# Reshaping a nanobody against the LeuA allosteric domain

The surface covered by this nanobody combined helices and strands, with nonpolar side chains lying among charged ones. It belonged to a Thermotogota protein containing a 2-isopropylmalate synthase LeuA allosteric (dimerisation) domain.

Target sequence: MTDIKKLENIISQISGVIAARVVPDGDGISEIHVMADASKNSKQVVRDVETAIMASIGSKIDRKIISVAQMSSAHLPKQESRVTSLNIEEDGKKLVVTVTIDVGGESYTGSASGPKTSIQNLKTSALAVIDALEERTEGIFSVDDVRILTLAGKEFLICHITKSEGSEEVSLIGSAELIGDPMKAAASAALDVMLRV

Starting nanobody: EVQVVESGGGLVQPGGSLRLSCAASGFTSSVDGRRIAWYRQAPGNQHERVAIIRGAGRTNYPDSVKGRFTISRDNAKNTGYLQMNSLKSEDTAVYYCARRGLDERGNRFLWYWGQGTQVTVSS

Folding the sequences together gives this model.
């Protein structure tokens, strides 16, 4: 028998579903609450949930226990923040990285330069993100280290950043899965830090 | 060594105008020093940022000066400007320019400050 958490996870994987909560009643289910975006009408969402539950546990459920709250665009969770572009140019013996970042529907642009080496290129990419987003935060940010780490057959870019504010220092670790472009992964790892400060 | 020098301060009557300049030298990269901020401090007050221009050119002003002050820059000359129009007695202060660039090791961005230039608005 699928536990409640597994069922909630299955429902939340349905296209257009933001979140799901399943309320048990003994061995059965008394209520299913679904929050959905506006990509489908609520009747389609109910049918998709019903189908997923039948496929998962093999039992029909009463559609009346499924309630769907659809969010307008104004109330949807904000889009996940992301690096939307990364441009690399040479400036003499240095590399210049320019990034564009979307955060909460706002666009930010930042640039940094640094020596042209494989590790320094990644650090420069992280610095460009800090440059783009410093207006949203307080303190001074130092990129201390950037490394690629393999865990369970996947590569991750790890960025260690120290935030200094007054007399306090805080170590922060950002990460991003490395899929293809390590420069963009470095920027995404720095973004991971800058979103939590 | 990065150096920042303000100029253009002076005495002006209410309603008048001044243009401050912020020259910089010693930045080693074409993208360093492009973010420029102007601050002012009057006796007994905290520092107030009155203008900022960011790397991509976006500008911001507090309500106290919006519409009267304009920040600009000439990247080829490594010089920033603050055009101050319709000056009021409350604009009397020492004005400081700050330029944003990487520290010596290239690990973090710092603000490099000038020594300040006095602006006095008096009838």
């Amino acid at each position: 028998m699928t536990d409640i958490k597994k069922l909630e996870n299955i429902i939340s994987q349905i296209s257009g579903v933001i979140a799901a909560r399943v309320v048990p009643d003994g061995d059965g289910i008394s209520e299913i609450h679904v929050m959905a975006d506006a990509s489908k009408n609520s009747k389609q969402v109910v049918r998709d949930v019903e189908t997923a539950i039948m496929a998962s546990i093999g039992s029909k459920i009463d559609r009346k226990i499924i309630s769907v709250a659809q969010m307008s665009s104004a109330h949807l969770p904000k889009q996940e923040s992301r690096v939307t572009s990364l441009n690399i140019e040479e400036d003499g013996k240095k590399l210049v990285v320019t990034v564009t970042i979307d955060v909460g529907g706002e666009s930010y642009t930042g640039s940094a330069s640094g020596p042209k080496t494989s590790i320094q290129n990644l650090k420069t990419s992280a610095l460009a993100v800090i440059d783009a987003l410093e207006e949203r935060t307080e303190g001074i940010f130092s990129v201390d280290d950037v490394r690629i780490l393999t865990l369970a057959g996947k590569e991750f870019l790890i960025c260690h950043i120290t935030k200094s504010e007054g007399s306090e220092e805080v170590s922060l670790i950002g990460s991003a899965e490395l899929i293809g472009d390590p420069m963009k992964a470095a920027a995404s790892a720095a973004l991971d830090v800058m979103l939590r400060v | 060594e990065v150096q920042v020098v303000e100029s253009g301060g002076g005495l002006v009557q209410p309603g008048g105008s001044l243009r401050l300049s912020c020259a910089a030298s010693g930045f080693t990269s074409s993208v360093d020093g492009r973010r420029i901020a102007w601050y002012r401090q009057a006796p007994g007050n905290q520092h107030e940022r009155v203008a900022i221009i960011r790397g991509a050119g976006r500008t911001n002003y507090p309500d106290s000066v919006k519409g009267r002050f304009t920040i600009s820059r000439d990247n080829a000359k490594n010089t920033g400007y603050l055009q101050m129009n319709s000056l009021k007695s409350e604009d009397t202060a020492v004005y400081y320019c700050a330029r944003r660039g990487l520290d010596e090791r290239g690990n973090r961005f710092l603000w490099y400050w000038g020594q300040g230039t006095q602006v006095t608005v008096s009838s």

All structures were computed, and each outcome came from comparing predicted interfaces rather than from measurement. Numbering runs sequentially along each chain, without an antibody scheme. Each trial modified the parent, meaning the best design up to that point.

## Trial 1: S29R

What S29R did, basically, was sharply reduce predicted binding. S29, in the binder's CDR1 loop, had hydrogen-bonded to target S113. With arginine there, the nanobody could not be placed reliably, perhaps because the long side chain did not fit where serine had. The parent stayed.

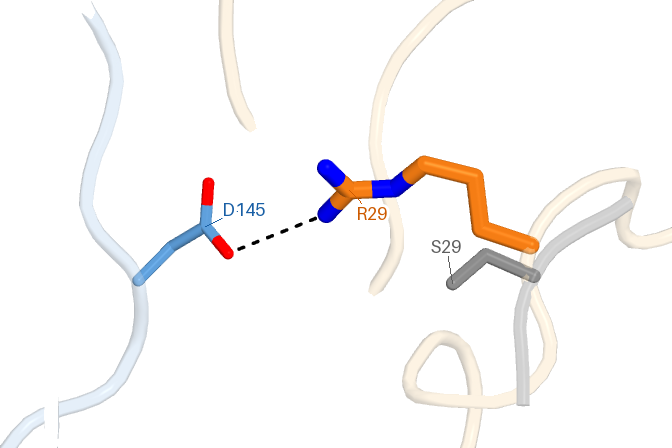
S29R with target D145, the old binder overlaid on the new pose; close-ups show old side chains in gray, new ones in orange and target residues in blue. Throughout, dashed lines are the polar contacts of just the one model drawn; the text goes by what most predictions agree on, which may be fewer bonds.

## Trial 2: A56N

With A56N on the binder, predicted affinity roughly matched the parent's. The CDR2 alanine had rested against target T109, whereas the larger, polar asparagine only grazed T109 and E135. It gained no firm contact and was not kept.

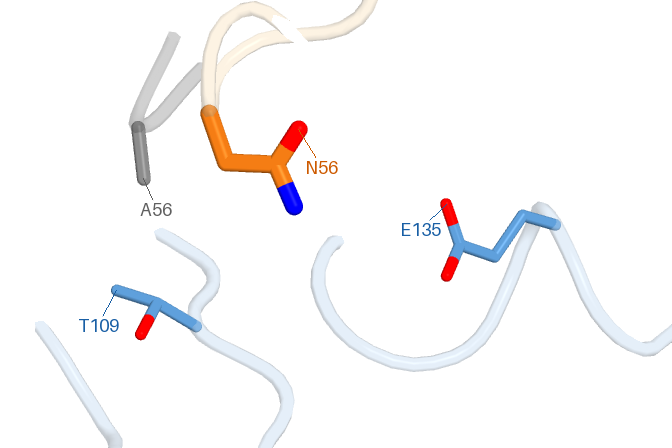
A56N with target T109 and E135.

## Trial 3: R54Y and A56S

Put simply, R54Y with A56S was predicted to make the binder stick more tightly. In CDR2, tyrosine gave up the arginine's salt bridge to target E135 but still lay against that residue. Serine exchanged the alanine's packing on target T109 for glancing contact with T109 and E135. These contacts did not explain the gain, and neither replacement could be credited alone. Both were carried forward.

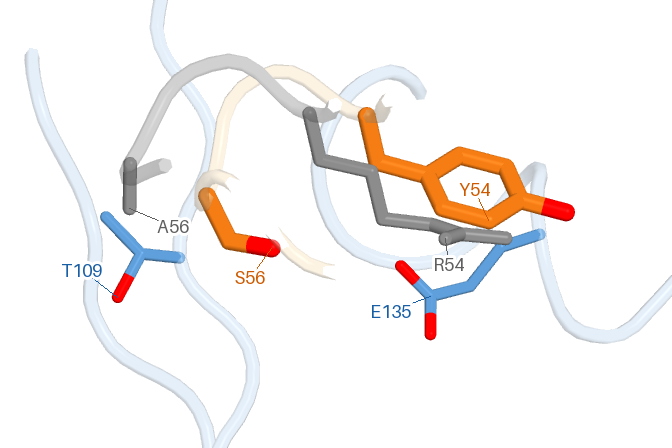
R54Y and A56S with target T109 and E135.

## Trial 4: S30Q and R58L

What S30Q and R58L did together was greatly weaken modelled binding. Binder S30 had hydrogen-bonded to target D91, while R58 in CDR2 had linked the backbone of target S107 to the charged group of E135. Leucine can supply neither of arginine's polar interactions, though the longer glutamine may also have hurt. No dependable pose emerged, and the pair was dropped.

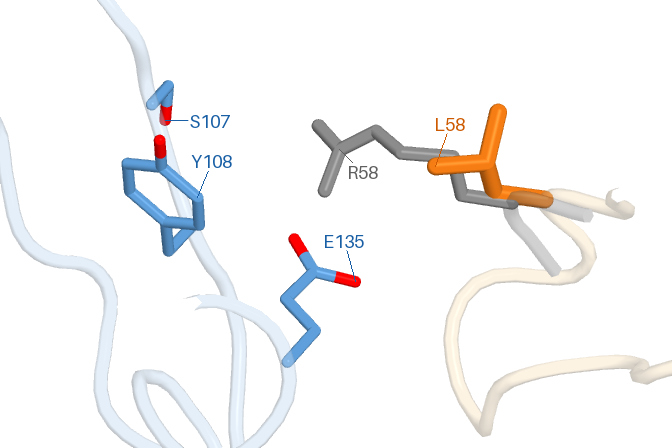
R58L with target S107, Y108 and E135.

## Trial 5: S29Q and R58H

With S29Q and R58H, predicted affinity fell far below the parent's, and the pair was discarded. The pose was too uncertain to assign new contacts. Glutamine may have been too long to copy serine's bond to target S113, and histidine too short and weakly charged to span target S107 and E135.

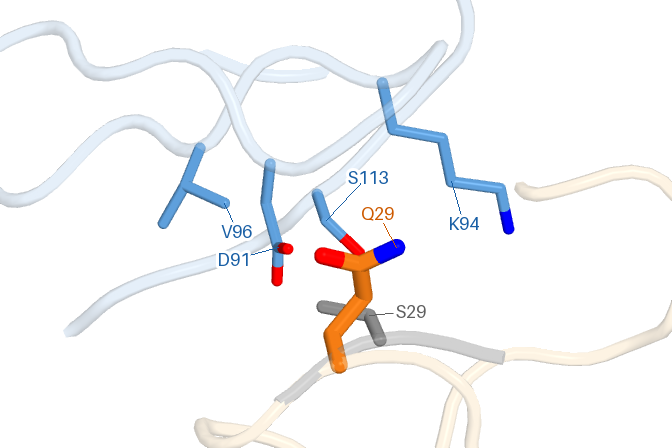
S29Q with target D91, K94, V96 and S113.

## Trial 6: R108E

Put simply, R108E was predicted to make the binder stick less tightly. This CDR3 arginine had lain against target S142, and the glutamate variant had no trustworthy pose. A negative charge may have suited this rather acidic face poorly. R108 stayed.

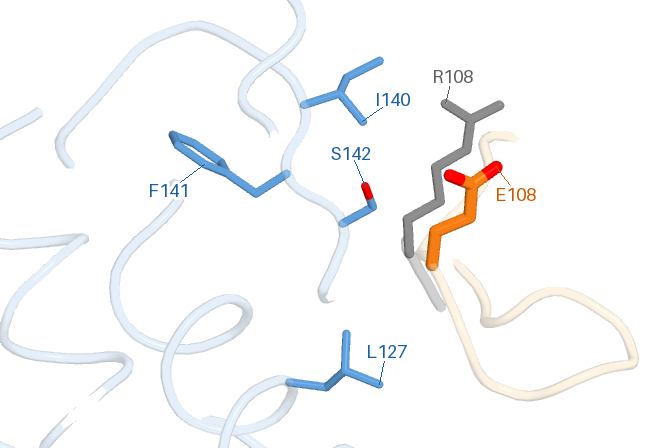
R108E with target L127, I140, F141 and S142.

## Trial 7: R105S

What R105S did was leave predicted binding about where it was. The CDR3 arginine had no lasting target contact, and serine only brushed target Q120, so there was apparently little to lose or gain. The parent was retained.

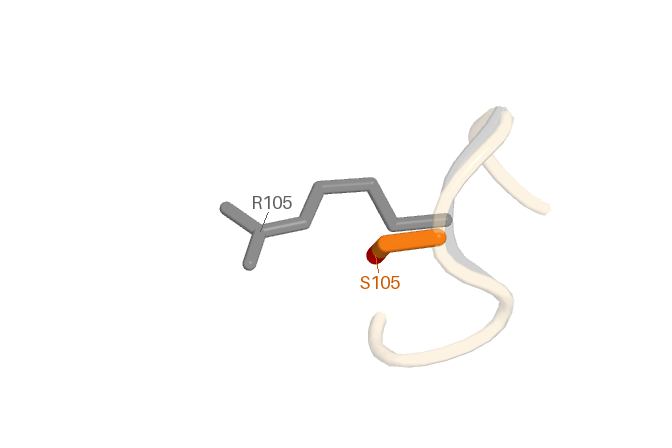
R105S, with no target residue near enough to draw.

## Trial 8: T28E

The T28E variant had much the same computed affinity as the parent. In CDR1, a hydrogen bond to target K94 became a salt bridge. Pairing charges costs both some favorable contact with water, which may have cancelled the benefit. T28 remained.

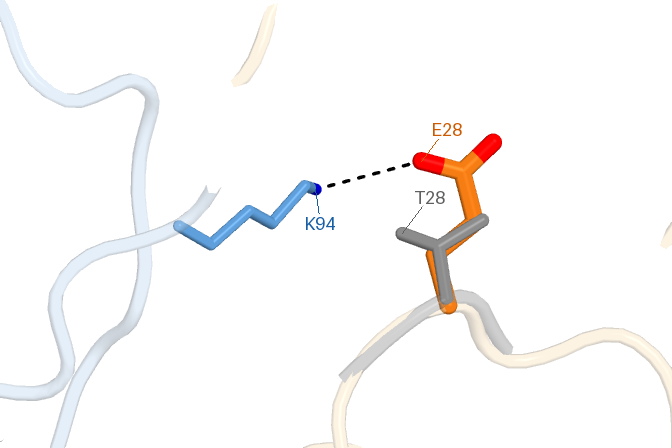
T28E with target K94.

## Trial 9: D32K and F109L

In short, D32K with F109L made the predicted grip far looser. Binder D32 had only skimmed target S113, whereas F109 in CDR3 had pressed against target L127 and D131. Losing the aromatic ring was a plausible cause, but so was reversing the charge in CDR1, and the unreliable pose offered no way to tell. Neither was kept.

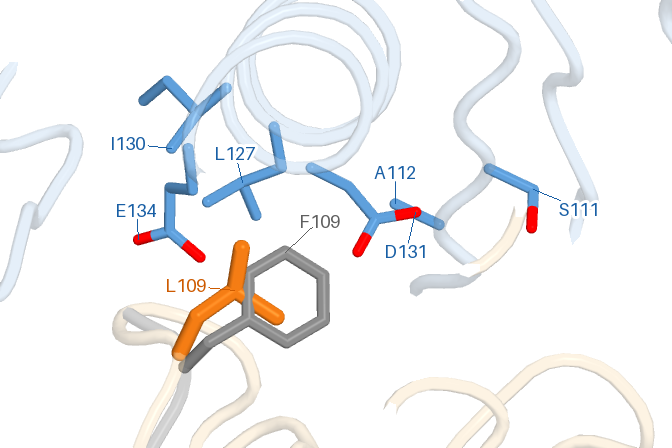
F109L with target S111, A112, L127, I130, D131 and E134.

## Trial 10: G106A

What G106A did, basically, was boost predicted binding by a large margin. The CDR3 glycine had grazed target L127, and alanine touched target S142 and V143 just as lightly. Elsewhere, binder S56 gained a hydrogen bond to target E135, and binder R58 and R100 gained salt bridges to target E106 and D131, respectively. Binder R35 lost its bridge to D131.

Alanine restricts the backbone more than glycine, so it may have favored a loop shape that seated the whole nanobody better. This variant became the parent.

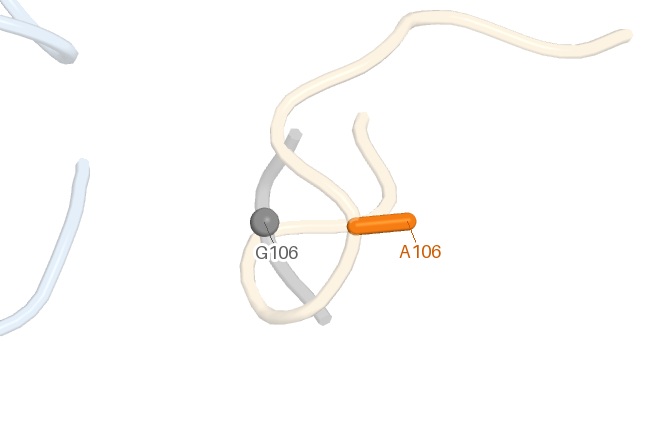
G106A, with no target residue within drawing distance.

## Trial 11: R35V

With R35V on the binder, predicted affinity increased over the parent's. The CDR1 arginine had formed a salt bridge with target E134, while valine scarcely reached D131 and E134. However, binder R100 now packed against target E134, R58 against E135 and F109 against I140, although binder L102 left target A112. The smaller side chain may have given its neighbors room to settle. R35V was carried forward.

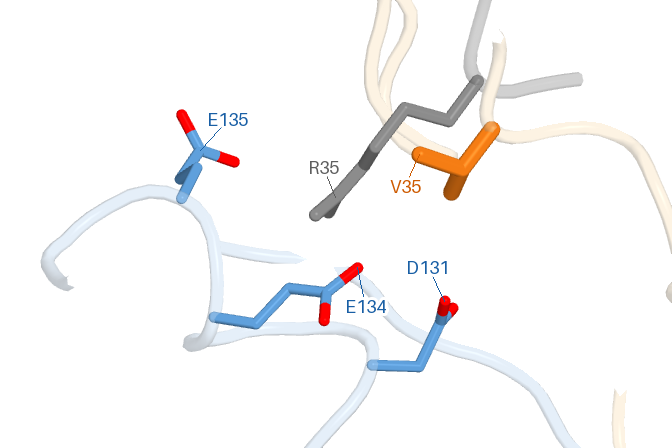
R35V with target D131, E134 and E135.

## Trial 12: Y54D

Put simply, Y54D was expected to make the binder stick far less tightly. Where tyrosine had rested on target E135, aspartate put one negative charge beside another. Repulsion probably explained why binder S56 and R58 also lost their bonds to E135. Binder F109 slipped off target I140 as well. Y54 stayed.

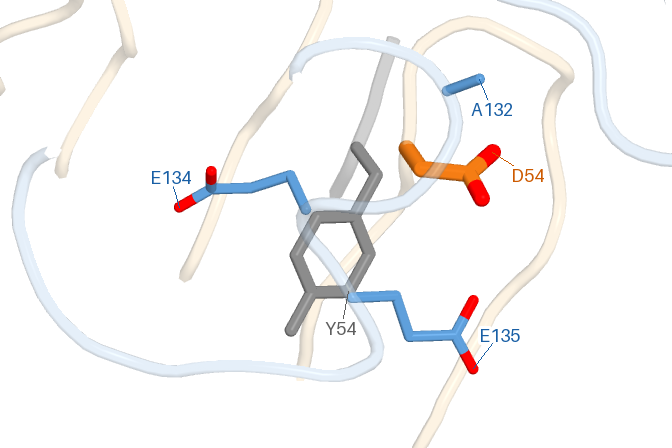
Y54D with target A132, E134 and E135.

## Trial 13: L102S and F109M

What L102S and F109M did was cut modelled binding severely. Both original CDR3 residues had covered target L127. F109 had also contacted target I130, I140 and F141, forming a backbone hydrogen bond with F141.

Serine instead bonded to the backbone of target S113, and methionine lay against target A112, L127 and D131, without the F141 bond. New hydrogen bonds from CDR1 apparently could not offset the lost nonpolar packing, though the two replacements' shares were unresolved. Both were dropped.

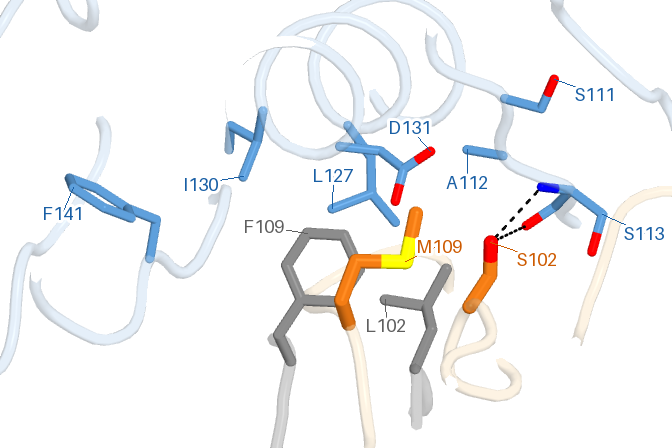
L102S and F109M with target S111, A112, S113, L127, I130, D131 and F141.

## Trial 14: R108Y

With R108Y, computed affinity decreased steeply relative to the parent. Tyrosine kept the contact with target S142 and added I140, and binder A106 gained a backbone hydrogen bond to target Q120. But binder E104 lost its packing and salt bridge with target K94, and binder R58 came off target Y108. The local gains seemed to come at a greater cost elsewhere, and the parent stood.

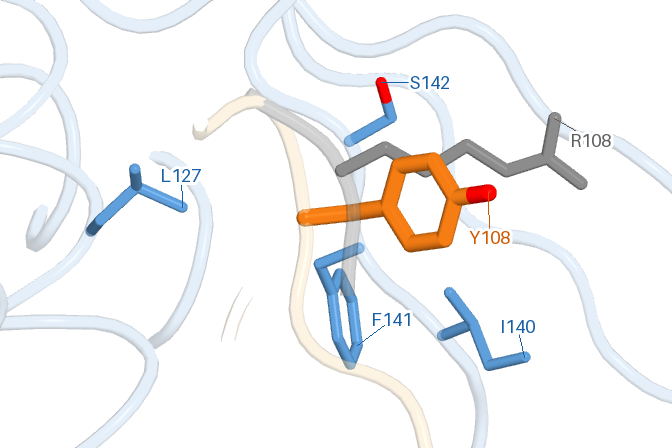
R108Y with target L127, I140, F141 and S142.

## Trial 15: V31I and R108Y

In short, V31I with R108Y made the modelled binder hold much less tightly. In CDR1, isoleucine kept valine's contacts with target V96, S111 and A112 and added S113. Tyrosine again reached target I140, while binder E104 lost its bonds to target K94 and S113. R108Y alone had been enough for a large loss, and V31I did not rescue it. Neither was retained.

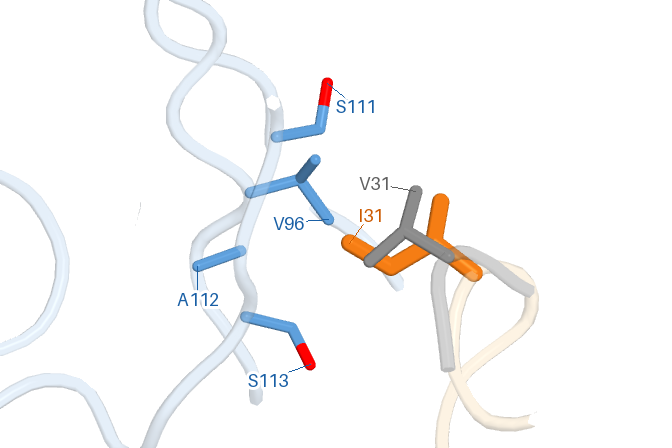
V31I with target V96, S111, A112 and S113.

## Trial 16: V31F and E104Q

What V31F and E104Q did together was reduce predicted binding. Phenylalanine extended valine's contacts to target S113, while glutamine in CDR3 replaced the salt bridge to target K94 with a hydrogen bond. Binder R34 gained a bridge to target D131, but binder S29 lost its bond to S113, and R58 parted from target S107 and Y108. Added bulk, lost charge or both could have been responsible. The parent stayed.

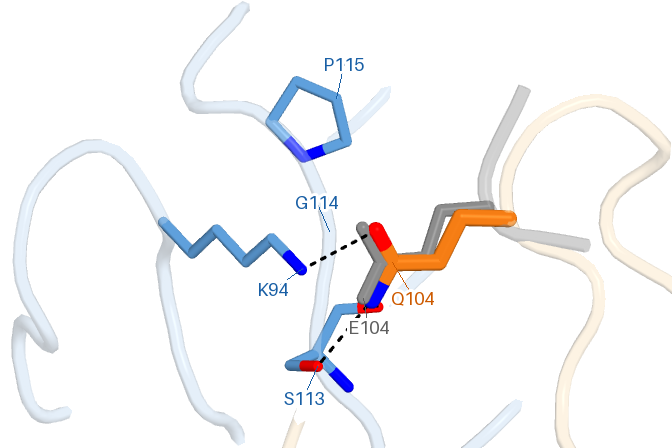
E104Q with target K94, S113, G114 and P115.

## The final design: R35V, R54Y, A56S and G106A

The best design came from trial 11, and its predicted binding was far better than the starting nanobody's, with a confidently modelled interface.

Final sequence: EVQVVESGGGLVQPGGSLRLSCAASGFTSSVDGRVIAWYRQAPGNQHERVAIIYGSGRTNYPDSVKGRFTISRDNAKNTGYLQMNSLKSEDTAVYYCARRGLDERANRFLWYWGQGTQVTVSS

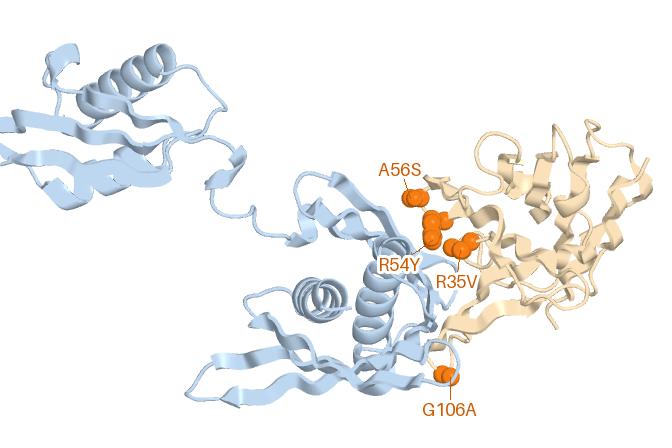
The final complex, with the target pale blue, the binder pale orange and R35V, R54Y, A56S and G106A as orange spheres.

## What this target wants from a binder

The predictions favored large nonpolar side chains in CDR3, with L102 and F109 over target L127 and F109 extending to I130, I140 and F141. Backbone hydrogen bonds from binder N107 and F109 fastened the loop to the target strand at V143 and F141.

Along the target's acidic D131, E134 and E135, they favored arginines at binder positions 58 and 100, together with the neutral pair Y54 and S56. More positive charge was not always better, since valine outranked arginine at position 35. Alanine was preferred to glycine at 106 despite little direct contact. Against the target strands carrying K94 and S113, the best design kept a small polar S29, a compact V31 and an acidic E104.

The predictions argued against arginine at 29, aspartate at 54, and glutamate or tyrosine at 108. Replacing S30, V31, D32, R58, L102, E104 or F109 also fared poorly, although that evidence came only from paired replacements.